Reading a nanobody interface on a Xenorhabdus DUF2591 protein

The target is a DUF2591 domain-containing protein from Xenorhabdus, possibly just one domain of it: MKIKTSELTGRALDWAVCLAIGGTANADNTVIIPPNGVYCLLSNGAGDFTPTTNWSQSGELIERYKVKFEHSVHIWFASCKRGMLALGRTPQIAICRAVVTAQLGDEVDIPDELVEGV

The starting binder is a nanobody of 125 residues: QVQLQESGGGLVQAGGSLRLSCAASGRTSSIAVMGWFRKAPGKEREFVAAIIWSRGSTYYADSVKGRFAFSRDNAKNTVYLQMNSLKPEDTAVYYCVAYAPRSDDPYDDALVAYWGQGTQVTVSS

Predicted starting complex, target first:
């Protein structure tokens, strides 16, 4: 299901990040694995790939993609390069959206089970 | 310096619609983001919607998604919030906000918030 990157949250956003960093999904999109092979994410939302809530994982994104992020009155902003600004409720969400926008653009294909934000 | 002028608030029955407008003036070419927040009695100020000016990407709070539509008119430096299917819970003062760098210095690009004065929206049952 194609979803706007700005609308991605939760495990759907985690899936999009895994795609953006070069992760590999199986044929029926029931599991995706990031390139380092250490984590996984299942289409039912299980798994330990959690960059939207885990600072260690979002920190790797900051370093790899040169992410700038800042807070200004109720909003977190993040960008990987000039003109690729993204917003989020938390810094990890903003960082993840910025990376997905830069690598995949404004729309991403997400397993239907994840679209409800679980 | 960015100045914001809001309009379109008022009283409406539940299920009705309102359209809020916010016109920006001053250093409008520096605006990176335009948005709407709201403050209801007994609640904290809440994000409603935002648009990335350069790309047109829109963001919505879950509570308004599918009911509110954010749009812009680049030629007039104006944004609109179309509010449909209004509920009593939508009653609040709605604030327009612009996020822009405080200076032209490319090495000092931190975003600062500029606020409108707010417009009251009241939804009666």
């Amino acid at each position: 299901m194609k979803i706007k990157t700005s609308e991605l949250t939760g495990r759907a956003l985690d899936w999009a990040v895994c795609l953006a960093i070069g992760g590999t999904a199986n044929a029926d999109n029931t599991v995706i694995i990031p390139p380092n092979g250490v984590y996984c994410l299942l289409s039912n939302g299980a798994g330990d790939f959690t960059p939207t809530t885990n600072w260690s994982q979002s920190g790797e994104l900051i370093e790899r993609y040169k992410v700038k992020f800042e807070h200004s009155v109720h909003i977190w902003f993040a960008s990987c390069k000039r003109g690729m600004l993204a917003l989020g409720r938390t810094p990890q969400i903003a960082i993840c959206r910025a990376v997905v926008t830069a690598q995949l653009g404004d729309e991403v294909d997400i397993p239907d089970e994840l679209v409800e934000g679980v | 310096q960015v100045q914001l002028q809001e309009s379109g608030g008022g009283l409406v029955q539940a299920g009705g619609s309102l359209r809020l407008s916010c016109a920006a003036s001053g250093r409008t070419s520096s605006i990176a983001v335009m948005g709407w927040f709201r403050k209801a009695p007994g609640k904290e100020r809440e994000f409603v919607a935002a648009i990335i000016w350069s790309r047109g990407s829109t963001y919505y709070a879950d509570s308004v998604k599918g009911r509110f539509a954010f749009s812009r008119d680049n030629a007039k430096n104006t944004v609109y919030l179309q509010m449909n299917s209004l509920k009593p819970e939508d009653t609040a003062v709605y604030y327009c906000v612009a996020y822009a760098p405080r200076s032209d210095d490319p090495y000092d690009d931190a975003l600062v918030a500029y606020w409108g004065q707010g417009t009251q929206v009241t939804v009666s049952s």

The site centers on target residues K68 to F77 and G83 to R89, both mixtures of strand and loop, with S6, R97 and D106 also taking part. The nanobody meets it with all three CDRs and several framework residues. Numbering runs sequentially along each chain, with no antibody scheme applied.

Every structure and effect we discuss comes from computer prediction, and none has been confirmed by experiment. Each step makes substitutions in the binder and is compared with the current lead, the best design up to that point.

Step 1. We begin with Y99→R in CDR3. The tyrosine rests against the target's S72, I75 and F77 and hydrogen-bonds to the backbone of V73. The substitution is predicted to be strongly deleterious. No reliable binding pose emerges, so we have no new contacts to inspect. A flexible, charged side chain is probably a poor replacement for a ring among these largely nonpolar neighbors.

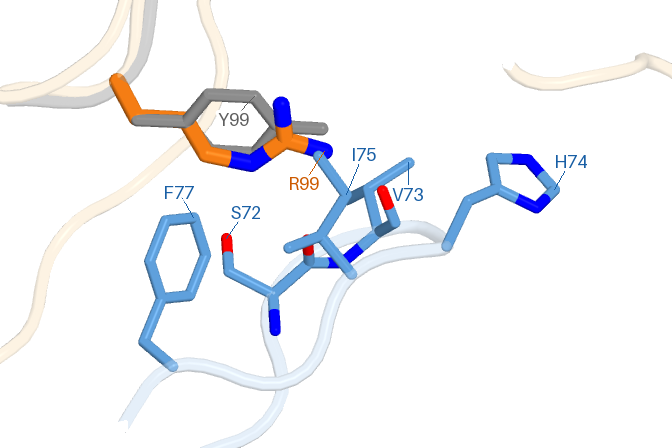
Y99→R, laid onto the earlier design's pose near S72, V73, H74, I75 and F77, with the old side chain gray, the new one orange and target residues blue. Each close-up shows one of several predicted models, with close polar atoms joined by dashes; only those that persist from model to model count as bonds in the text.

Step 2. Y99→E puts the opposite charge in place of the same tyrosine, beside the target's I75 and F77. Here too the predicted effect is strongly deleterious, and the binder cannot be placed with any certainty. Since both charges fare badly, the likely problem is the loss of what tyrosine supplies.

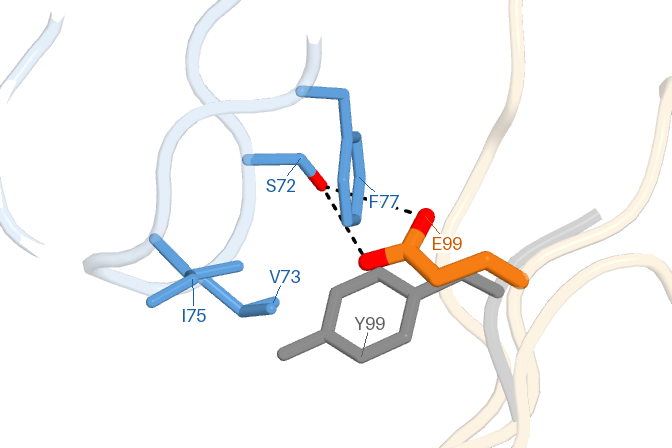
Y99→E with target residues S72, V73, I75 and F77.

Step 3. L111→K changes a CDR3 leucine that leans on the target's E70 and F77, while its backbone hydrogen-bonds to E70 and S72. This is predicted to be beneficial, and K111 enters the current lead. Lysine keeps those contacts and adds a salt bridge to E70; elsewhere, binder R55 gains a hydrogen bond to the backbone of target L85. Lysine plausibly suits this spot because its hydrocarbon stem can stand in for leucine while its tip pairs with the acid.

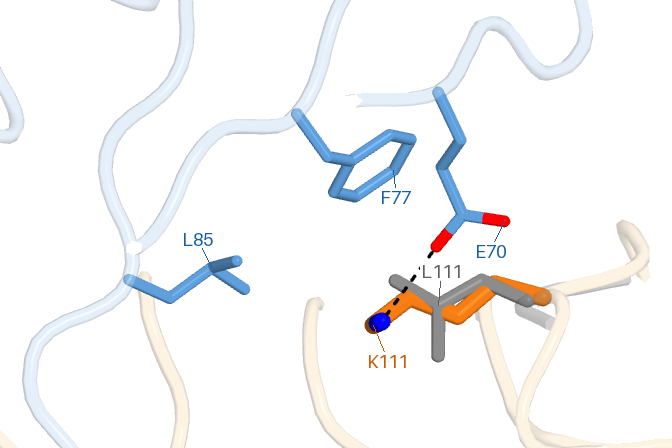
L111→K with target residues E70, F77 and L85.

Step 4. Next comes I52→Y/D109→Y. In CDR2, I52 touches the target's L85 and L87, and in CDR3, D109 forms a salt bridge with target K68. The pair is predicted to be strongly deleterious and yields no trustworthy pose. A bulky ring may crowd the leucines, or the lost charge pair may matter, but we cannot separate the two.

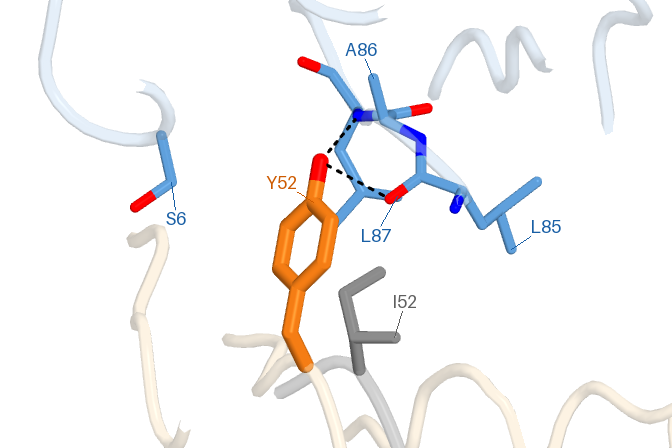
I52→Y, one of the two substitutions, with target residues S6, L85, A86 and L87.

Step 5. Y59→M replaces a CDR2 tyrosine that contacts the target's S6, L87 and R97 and hydrogen-bonds to the L87 backbone. The prediction is a beneficial effect, so M59 joins K111 in the current lead. Methionine gives up the hydrogen bond and lies along L87, G88 and R89. Binder F47 now also reaches R89, while binder F37 loses touch with I75 and binder I52 with L85. A slimmer side chain may let this part of the nanobody settle toward R89.

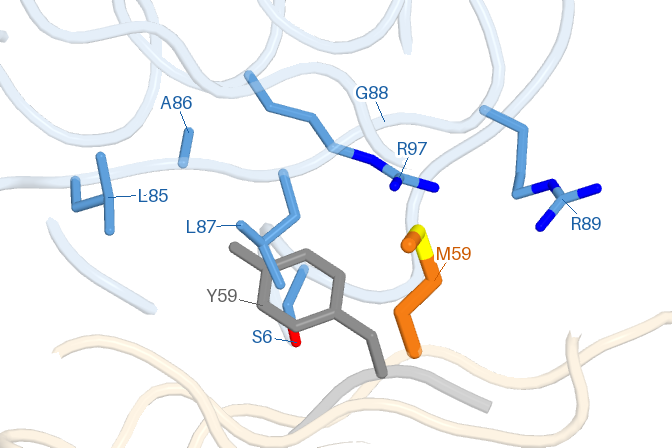
Y59→M with target residues including S6, L87, G88, R89 and R97.

Step 6. I52→V removes one carbon from an isoleucine that now touches only the target's L87. The change is predicted to be neutral, and the current lead stands. Valine reaches both L85 and L87, and binder R55 makes contact with target M84. Either branched, nonpolar side chain appears adequate against these leucines.

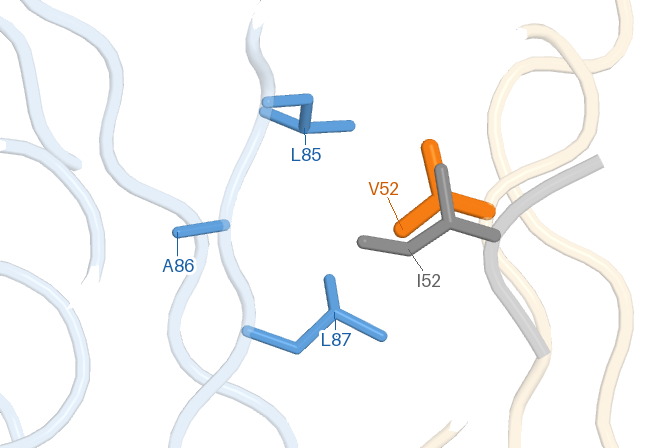
I52→V with target residues L85, A86 and L87.

Step 7. M59→D puts an acid where methionine runs along the target's L87, G88 and R89. The predicted result is neutral, and we keep methionine. Aspartate trades that contact for salt bridges with target R89 and R97, while binder F37, R55 and W115 pick up contacts with I75, M84 and H74, respectively. Charge pairing seems to compensate for the lost nonpolar surface. Both replacements are smaller than the original tyrosine and both engage R89, which may be what counts.

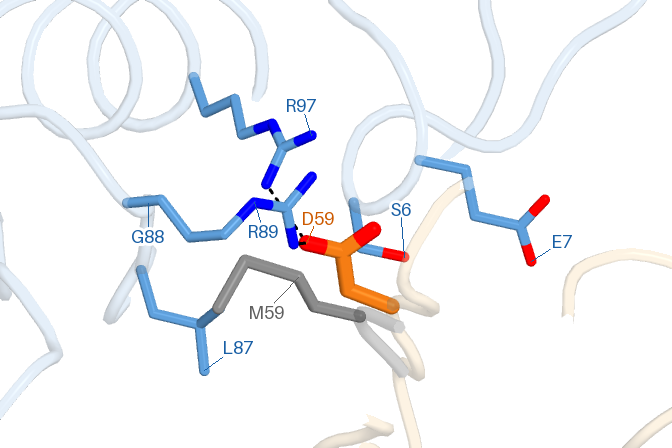
M59→D with target residues including L87, G88, R89 and R97.

Step 8. A50→M enlarges a CDR2 alanine that only grazes the target's I75 and L87. This substitution is predicted to be deleterious. Methionine does reach L87, and binder R55 gains M84, but binder F47 loses both I75 and R89, and binder M59 loses G88. The added bulk probably displaces neighbors that were already well seated.

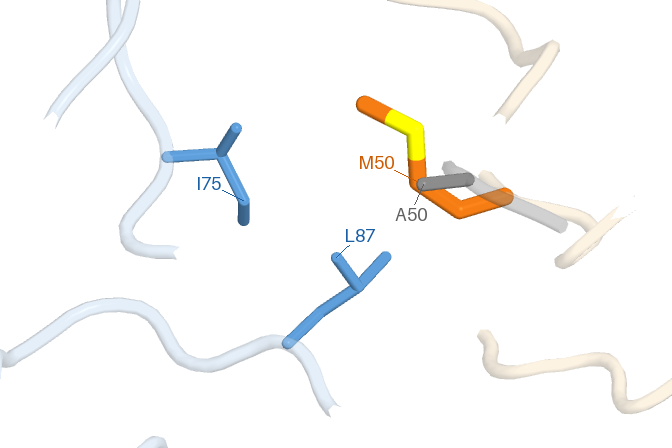
A50→M with target residues I75 and L87.

Step 9. Y99→F removes just the hydroxyl from the tyrosine that sits against the target's S72, I75 and F77 and bonds to the V73 backbone. A strongly deleterious effect is predicted, with no dependable pose. Taken with arginine and glutamate, this suggests that neither a polar tip nor a ring is enough alone. The position seems to need a ring that holds a hydroxyl within reach of V73.

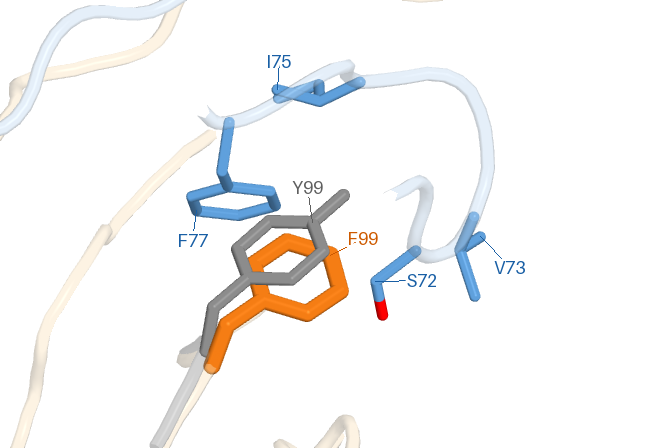
Y99→F, laid onto the earlier design's pose, with target residues S72, V73, I75 and F77.

Step 10. S54→N/T58→V changes two CDR2 residues. S54 has no consistent contact with the target, and T58 hydrogen-bonds through its backbone to target S6. Together they are predicted to be beneficial, and both pass into the current lead. N54 forms a hydrogen bond to the backbone of target G83, V58 retains the bond to S6, and binder R55 rests against target M84. The new hydrogen bond is an appealing explanation, but neither substitution is tested alone, so the credit belongs to the pair.

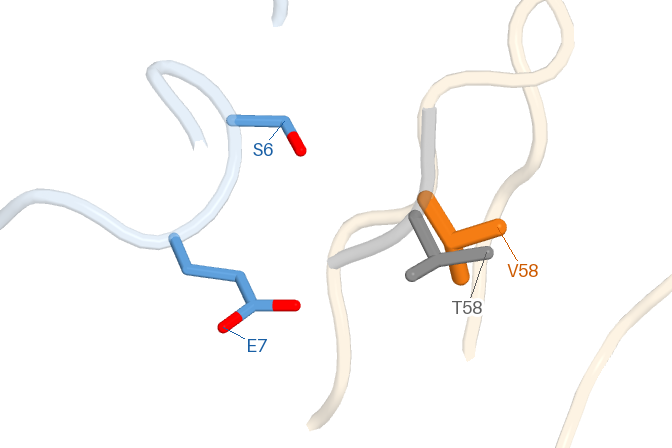
T58→V, one of the two substitutions, with target residues S6 and E7.

Step 11. S57→R places a long, basic side chain in CDR2, where serine just brushes the target's S6 and D106. The outcome is predicted to be strongly deleterious. Arginine lies against D106 and forms a salt bridge with it, but also comes close to the positive charge of target K4, and binder M59 loses contact with R89. Repulsion may outweigh the new pairing, especially as binder R55 already engages D106.

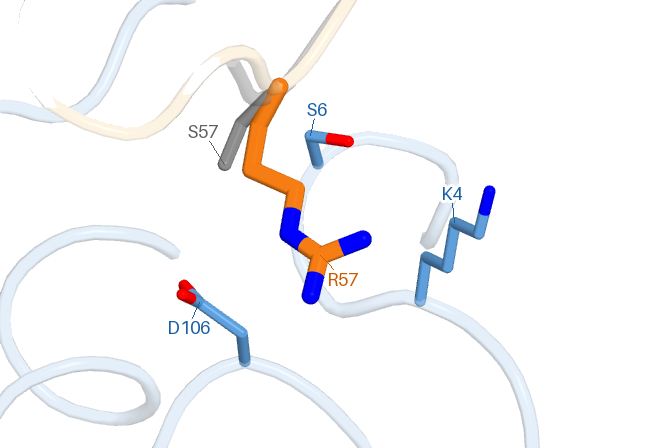
S57→R with target residues K4, S6 and D106.

Step 12. We return to I52→V, now in a background where isoleucine touches both L85 and L87 of the target. Again the prediction is neutral, and isoleucine stays. This time valine touches only L87, reversing the pattern of step 6. The L85 contact comes and goes with little apparent consequence.

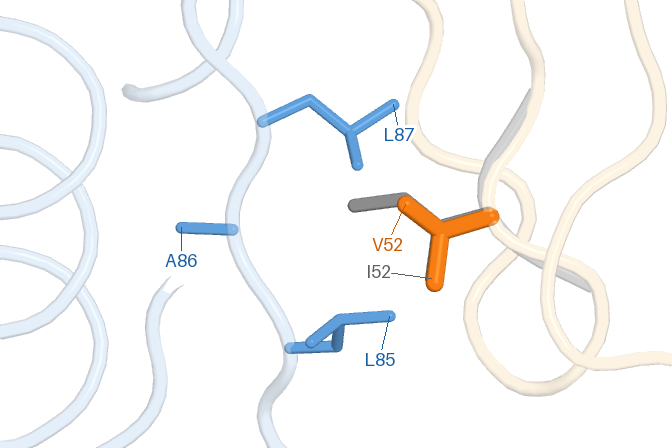
I52→V in the updated background, with target residues L85, A86 and L87.

Step 13. A50→L/I52→W enlarges both the alanine at the edge of the target's I75 and L87 and the isoleucine against L85 and L87. The combination is predicted to be strongly deleterious. L50 meets I75 and L87, and W52 spreads over L85, A86 and L87. However, binder R55 loses M84, and binder M59 loses G88 and R89. As in step 8, local gains come with losses next door, which suggests overcrowding, though we cannot divide the blame between the two substitutions.

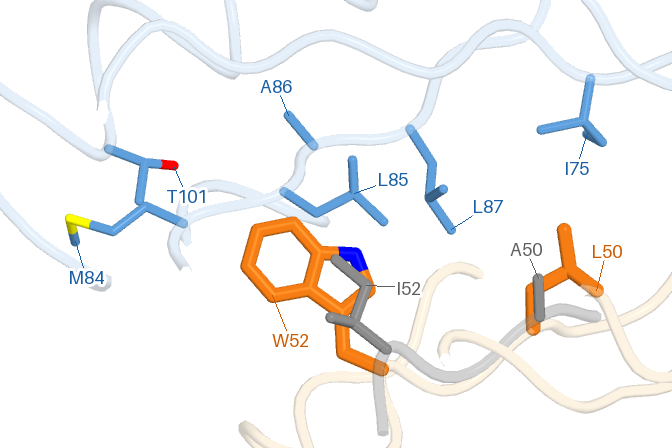
A50→L/I52→W with target residues including I75, M84, L85, A86 and L87.

Step 14. V112→Y alters a CDR3 valine that has only glancing contact with the target's S72. Its predicted effect is neutral, leaving the current lead unchanged. Tyrosine likewise just skims S72, although neighboring binder K111 sits more snugly against target E70. The extra ring seems to find nothing useful to cover.

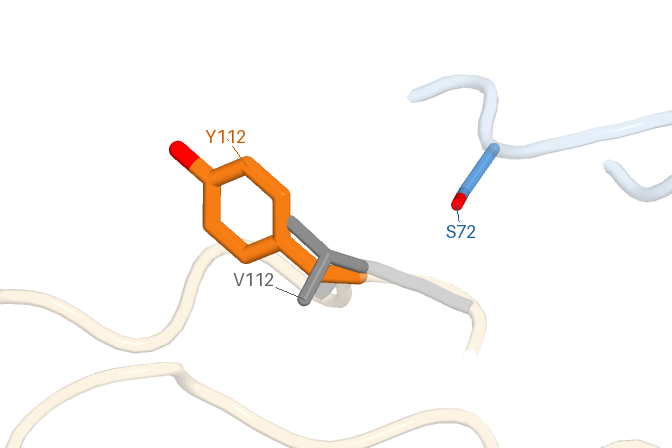
V112→Y with target residue S72.

Step 15. Y107→D exchanges a ring for an acid at a CDR3 position with no lasting target contact. This is predicted to be neutral and is not carried forward. Aspartate makes no lasting contact either, so the position probably lies outside the working interface.

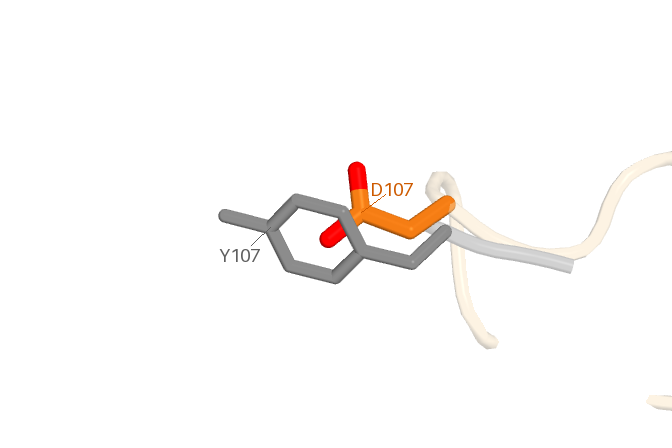
Y107→D, with no target residue close enough to be drawn.

Step 16. I52→V/V112→Y combines changes at the isoleucine against the target's L85 and L87 and the valine near its S72. Neutral is again the prediction, and neither is kept. V52 touches only L87, Y112 remains at the fringe of S72, and binder K111 nestles against target E70. The pair behaves much as its members do separately, with no sign of cooperation.

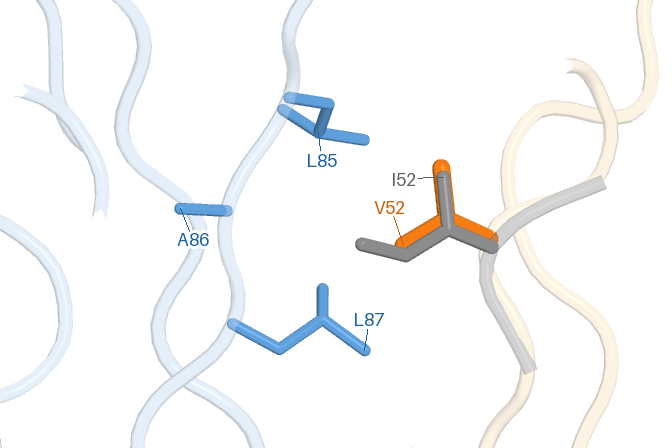
I52→V, one of the two substitutions, with target residues L85, A86 and L87.

The best design overall is the one from step 10, carrying S54→N/T58→V/Y59→M/L111→K. It is predicted to be a large improvement on the start, with a confidently modelled interface.

Its sequence is: QVQLQESGGGLVQAGGSLRLSCAASGRTSSIAVMGWFRKAPGKEREFVAAIIWNRGSVMYADSVKGRFAFSRDNAKNTVYLQMNSLKPEDTAVYYCVAYAPRSDDPYDDAKVAYWGQGTQVTVSS

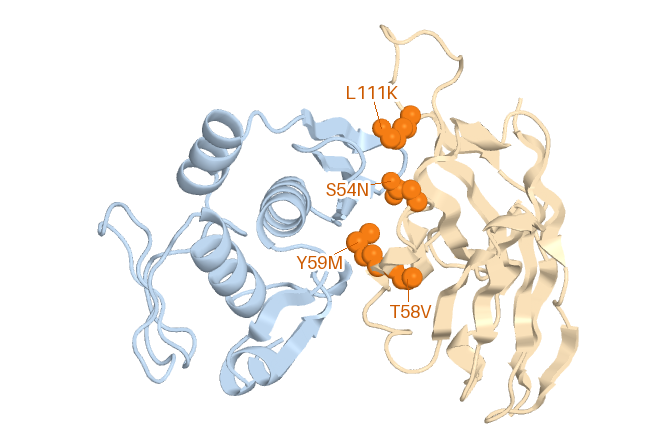
The whole final complex, with the target pale blue, the binder pale orange and the side chains that differ from the start as orange spheres.

So what does this target want from a binder? In CDR3, the predictions favor tyrosine at 99, covering the target's I75 and F77 and bonding to the V73 backbone. They also favor lysine at 111, which serves both target F77 and E70. The binder's D109 pairs with target K68, though its contribution is never isolated. Around these, the binder's V33, F37, F47, A113 and W115 supply nonpolar contact in the model, without having been varied.

In CDR2, the predictions favor a small residue at 50 and isoleucine or valine at 52, facing the target's L87. Position 59 can take methionine for nonpolar contact or aspartate for the target's R89 and R97. The binder's N54 and V58 are favored as a pair, beside R55 and its salt bridge to target D106. Binder positions 107 and 112 appear indifferent to the changes tried.

The predictions argue against replacing the binder's Y99, even with phenylalanine, against arginine at 57 near target K4, and against bulk at 50. Large rings at 52 are also suspect, though they appear only in combinations. On this surface, a new contact is worth judging by what it costs the neighboring residues.